Mutating an antibody Fv against a Thiomicrorhabdus protein

The target was a substrate-binding domain-containing protein from Thiomicrorhabdus.

Target sequence: MSSLFALCISAFILCSPVRADDILLLCNLNSASPITLSSQQLKRIYTMKTRVWSDGTPITVFTLQTSDPVHKLFTQKLLKTNIYQLDRIWNRLTFSGQGRPPIILDTEEEMLANLKETPGAIGYLSGEIDSSKDLHPIQIREP

Starting Fv, with heavy (HC) and light (LC) chains each numbered sequentially: VH: EVKLLESGPGLVQPSQTLSLTCTVSGFSLNDYFVSWVRQPPGKGLEWIAAISPDGSPVYNSALKSRLSINRDTSKSQVFLKMNSLQTEDTAIYFCTRMLNYSAFDYWGPGTMVTVSS VL: DIQMTQSPPSLSASLGDKVTITCQASQDIDRFLAWYQQKPGKAPRQLIRYPSLRELGTPSRFSGSGSGRDFSFSISNVASEDIASYYCLQVLSGLTFGAGTKLEIK

All structures here were computer models, and the effects on binding were predicted by scoring them rather than measured.

Round 1 tried HC L99D + Y101N in CDR-H3, and the result was predicted to bind worse than the start. HC L99 had rested against target Q65, whereas the aspartate only grazed target N91. At HC 101, the asparagine lay against target I104 instead of N91. HC D31 also lost its hydrogen bond to target Y84, and HC D54 its salt bridge to target R88. Two smaller polar side chains probably filled this surface less well.

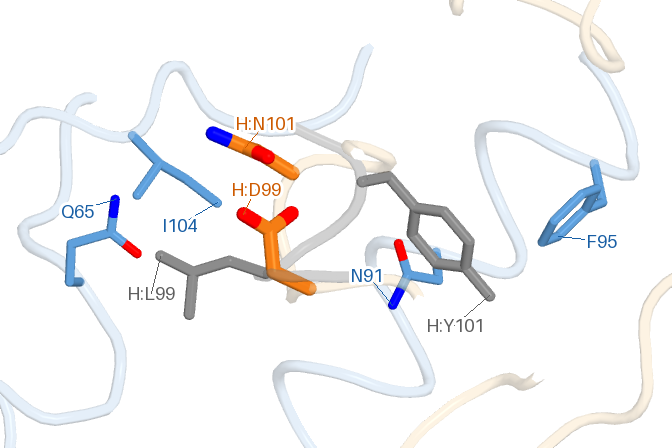
HC Y101N + L99D near target Q65, N91, F95 and I104, with old side chains gray, new ones orange and target residues blue. In every panel, a dashed line is a polar contact in that particular model; the discussion ignores those that don't recur across predictions.

Round 2, HC F33I with LC D30G + L92F, was inferior by the score. The isoleucine in CDR-H1 kept contact with target N91 and added F95, and LC F92 leaned on target R100 as the leucine had. Glycine in CDR-L1, however, removed the salt bridge from LC D30 to target R100, a plausible cost that was not tested separately.

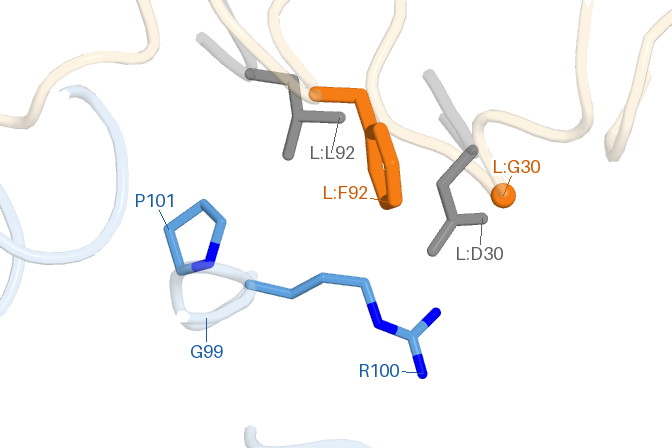
LC L92F + D30G beside target G99, R100 and P101.

Round 3 combined HC D31V + N100H with LC R49S and was predicted to bind far worse. The original residues had all made polar contacts: hydrogen bonds from HC D31 to target Y84 and from HC N100 to target T66, and a salt bridge from framework residue LC R49 to target D106. The variant could not be placed reliably on the target, so its new contacts were unknown. The starting Fv remained the working design.

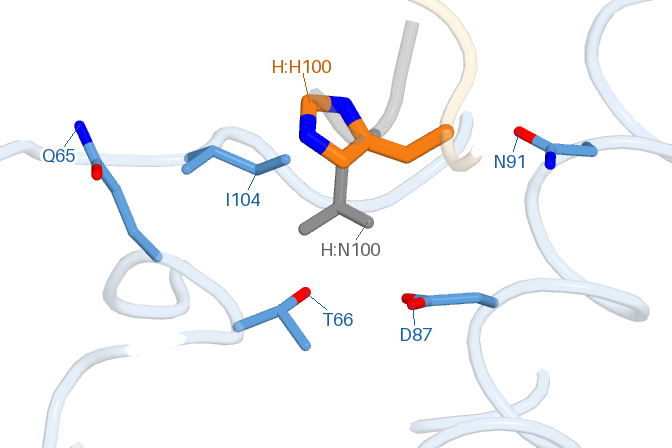
HC N100H among target Q65, T66, D87, N91 and I104.

In round 4, HC Y101F with LC L53M was predicted to bind better and became the working design. Where the tyrosine had contacted target N91, the phenylalanine nestled among target W90, N91, T94, P101, P102 and I104. The methionine in CDR-L2 shifted contact from target E110 to the nonpolar L105. HC M98 also reached target F95, while HC D31 lost its hydrogen bond to target Y84. Better burial of the ring seemed the likeliest benefit, though either mutation could have contributed.

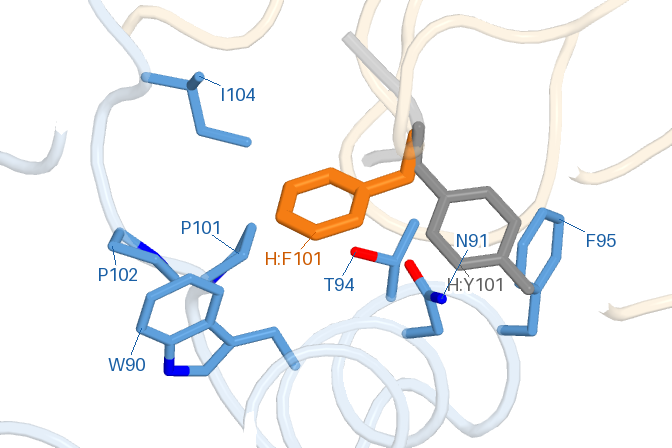
HC Y101F with target W90, N91, T94, F95, P101, P102 and I104.

Round 5 put LC L92F + L95D into CDR-L3 and was far inferior by the score. The leucines had lain against target R100 and F95, respectively. No trustworthy model of the new complex emerged, but forcing a carboxylate against the nonpolar ring of target F95 would be expected to carry a desolvation cost.

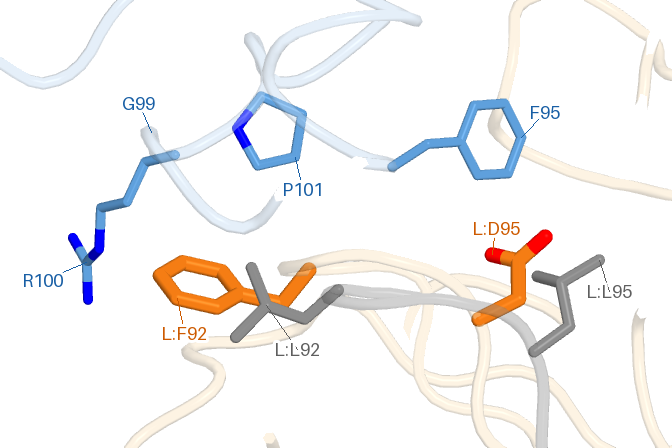
LC L92F + L95D near target F95, G99, R100 and P101.

Round 6 made a single mutation, HC A103R, which was superior by the score and was kept. The alanine in CDR-H3 had made no lasting contact, whereas the long, positive arginine formed a salt bridge with target D106. That pairing apparently outweighed the loss of the HC W47 and M98 contacts with target F95, and of a hydrogen bond from LC R49 to the target I104 backbone.

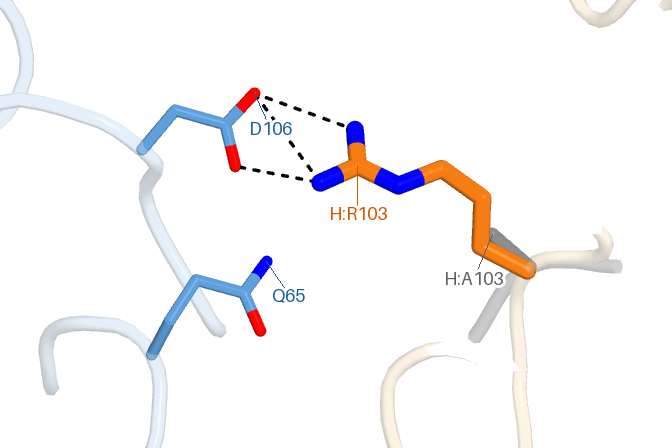
HC A103R with target Q65 and D106.

Round 7 tested LC L92F alone, and it was predicted to bind worse. Leucine and phenylalanine both sat against target R100, so the contacts did not explain the drop. The leucine stayed.

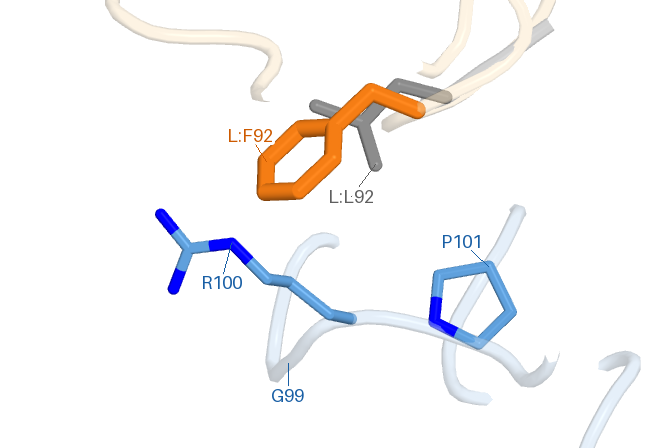
LC L92F next to target G99, R100 and P101.

Round 8 changed CDR-H2 with HC P53R + D54Y + V58Y, giving a design predicted to bind better. HC D54 had formed a salt bridge with target R88, while the tyrosine spread across target Y84, D87 and R88 and hydrogen-bonded to D87. HC R53 brushed the target where proline had made no stable contact, and HC Y58 kept the valine's contact with target F95. Elsewhere, HC W47 returned to target F95, and HC N100 lost its hydrogen bond to target T66. Broad coverage of the target helix may have been worth more than the salt bridge. All three mutations were carried forward, with the credit unresolved.

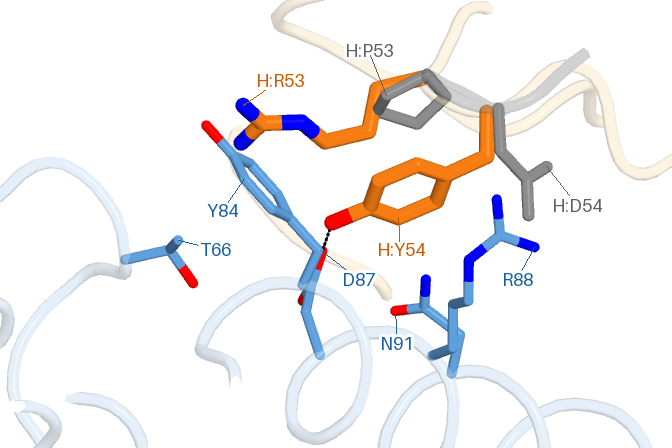
HC D54Y + P53R by target T66, Y84, D87, R88 and N91.

Round 9 paired HC R103F with LC R31D, and predicted binding was much worse. Phenylalanine could not maintain the salt bridge to target D106, and the short aspartate in CDR-L1 lost the arginine's contact with target I103. Neither new residue found a stable partner, and HC F101 also came away from target P101.

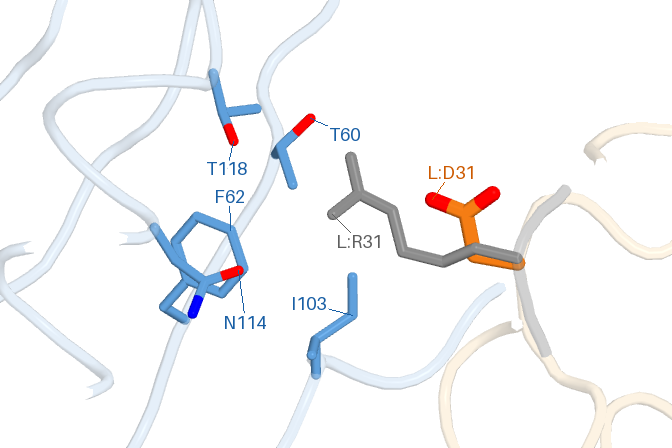
LC R31D with target T60, F62, I103, N114 and T118.

Round 10, HC Y54E with LC L92S + G94Q, was inferior by the score. The glutamate still touched target R88, but gave up the tyrosine's wider coverage and put a negative charge near target D87, which gained a salt bridge from HC R53. LC S92 lost target R100, and LC L95 lost target F95. LC Q94 preserved the backbone hydrogen bond to target T94, leaving charge repulsion and reduced packing as the likelier causes.

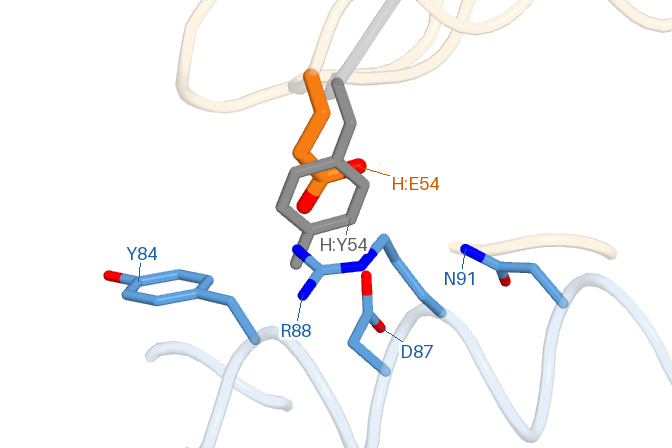
HC Y54E near target Y84, D87, R88 and N91.

Round 11 introduced HC Y54F + F101W with LC R49K and came out about level by the score. Without the hydroxyl, HC F54 lost the hydrogen bond to target D87 but stayed against Y84 and R88. HC W101 occupied much the same pocket and added a hydrogen bond to target T94, while LC K49 kept the salt bridges to target D106 and E110. Conserving aromatic character and charge seemed to be tolerated, although gains and losses could have cancelled. The working design was unchanged.

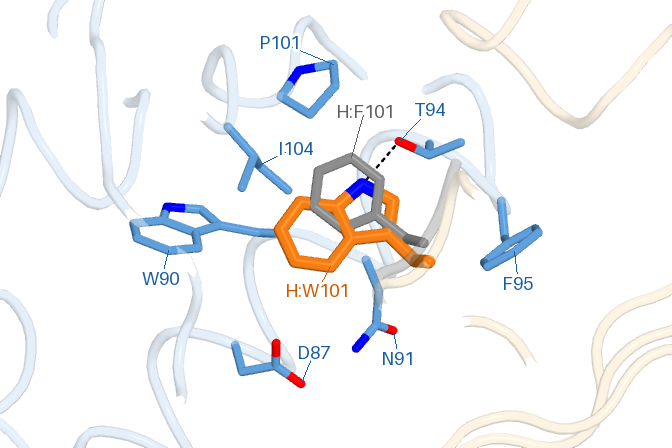
HC F101W among target W90, N91, T94, F95, P101 and I104.

In round 12, LC Y50N + G94P + L95I was predicted to bind worse. LC Y50 in CDR-L2 had covered target I103 and hydrogen-bonded to the I104 backbone, but asparagine only skimmed that strand. Proline, which has no backbone NH, lost the glycine's backbone hydrogen bond with target T94. The isoleucine hardly reached target F95, so any of the three could have contributed.

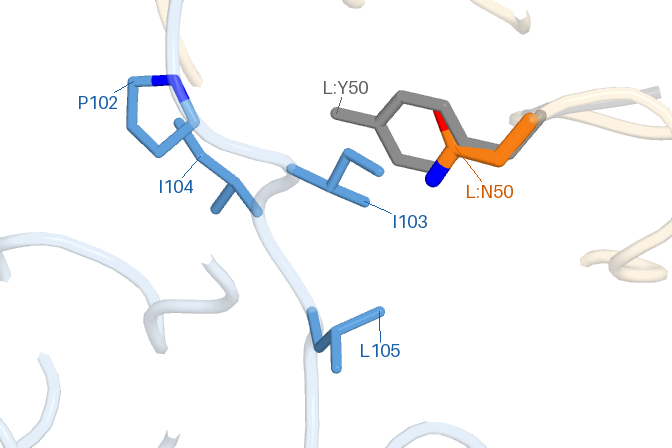
LC Y50N alongside target P102, I103, I104 and L105.

Round 13, LC S93N in CDR-L3, was predicted to bind about as well as the working design and was not kept. The serine had lightly touched target T94 and G97. Asparagine sat more firmly against target G97, apparently to little effect.

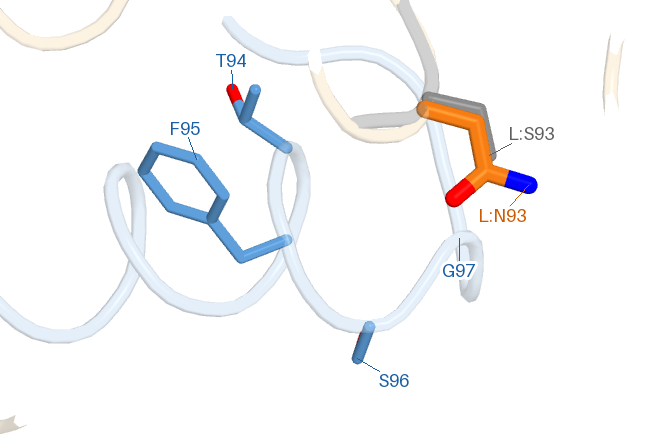
LC S93N by target T94, F95, S96 and G97.

Round 14 brought HC S56N together with LC I29T + R49P and was far inferior by the score. HC 56 only grazed target R88 before and after, and LC 29 lost a faint contact with target R100. The proline was the main suspect, since it removed the salt bridges from LC R49 to target D106 and E110 and may have strained the framework beside CDR-L2. Nearby, LC M53 also lost contact with target E110.

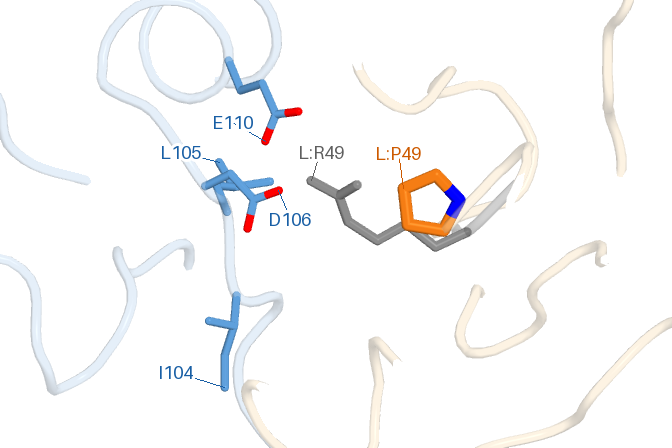
LC R49P with target I104, L105, D106 and E110.

Round 15 combined HC F33I + F101Y with LC L92F, was predicted to bind better, and became the working design. HC I33 kept contact with target F95 but left N91, while HC A50 and M98 closed in on target F95 and HC Y58 reached target R92. Unlike the starting tyrosine, HC Y101 now filled the pocket the phenylalanine had occupied, adding target F95 and a hydrogen bond to the target P102 backbone. LC F92 retained target R100, gained a backbone hydrogen bond with it and also met target G99.

These substitutions seemed to depend on their surroundings. LC L92F had been inferior alone, HC F33I had belonged to an inferior combination, and HC F101Y reversed part of an earlier gain. The smaller residue at HC 33 may have let neighboring loops settle differently, but no variant isolated that effect.

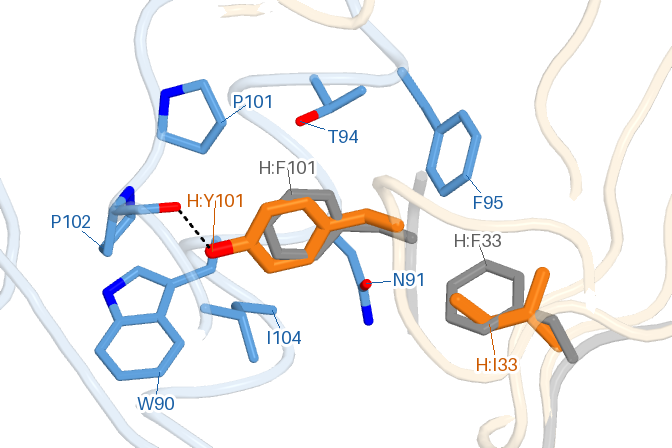
HC F101Y + F33I with target W90, N91, T94, F95, P101, P102 and I104.

Round 16 tried HC L99P, which left the score about the same and was not adopted. The leucine's contact with target Q65 dwindled to a light touch, suggesting that it had contributed little.

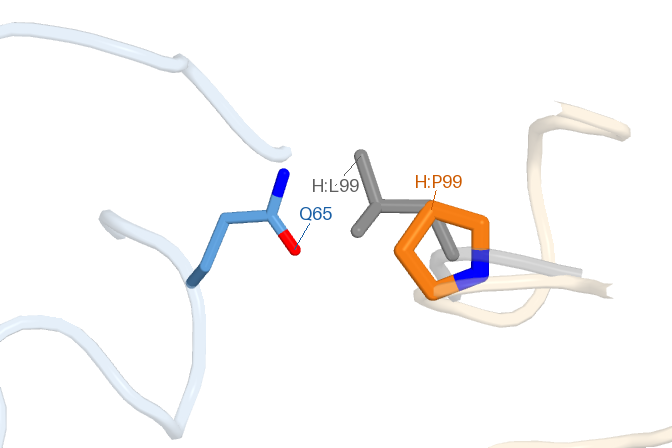
HC L99P beside target Q65.

The best design overall came from round 15 and was predicted to bind far better than the start. It carried HC F33I + P53R + D54Y + V58Y + A103R and LC L53M + L92F, with HC 101 back at tyrosine.

Final sequence: VH: EVKLLESGPGLVQPSQTLSLTCTVSGFSLNDYIVSWVRQPPGKGLEWIAAISRYGSPYYNSALKSRLSINRDTSKSQVFLKMNSLQTEDTAIYFCTRMLNYSRFDYWGPGTMVTVSS VL: DIQMTQSPPSLSASLGDKVTITCQASQDIDRFLAWYQQKPGKAPRQLIRYPSMRELGTPSRFSGSGSGRDFSFSISNVASEDIASYYCLQVFSGLTFGAGTKLEIK

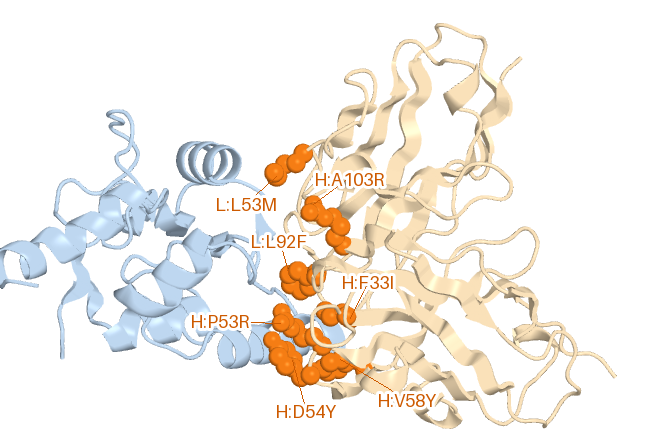
The final complex, with the target pale blue, the binder pale orange and side chains that differ from the start shown as orange spheres.

Taken together, the predictions favored an aromatic ring at HC 101, seated among target W90, N91, T94, P101 and I104, and a nonpolar enclosure for target F95 built from HC I33, W47, A50, Y58 and M98 and LC L95. They also favored an aromatic residue at HC 54 across target Y84 and R88, and positive side chains at HC 103 and LC 49 facing target D106, with LC 49 also reaching target E110. HC A103R was the only gain shown by a single mutation. The best model held the target's backbone through hydrogen bonds from HC Y101 and LC Y50, F92, S93 and G94, and kept LC D30 paired with target R100 and LC R31 against target I103.

The changes to avoid, inferred mostly from combined mutations, were acidic residues facing target F95, I103 or D87, small polar replacements for the rings at HC 101 and LC 50, proline at LC 49 or 94, and loss of the positive charges around target D106. Phenylalanine at LC 92 was favored only alongside HC I33 and Y101 in the later design, so the predictions supported keeping those three together.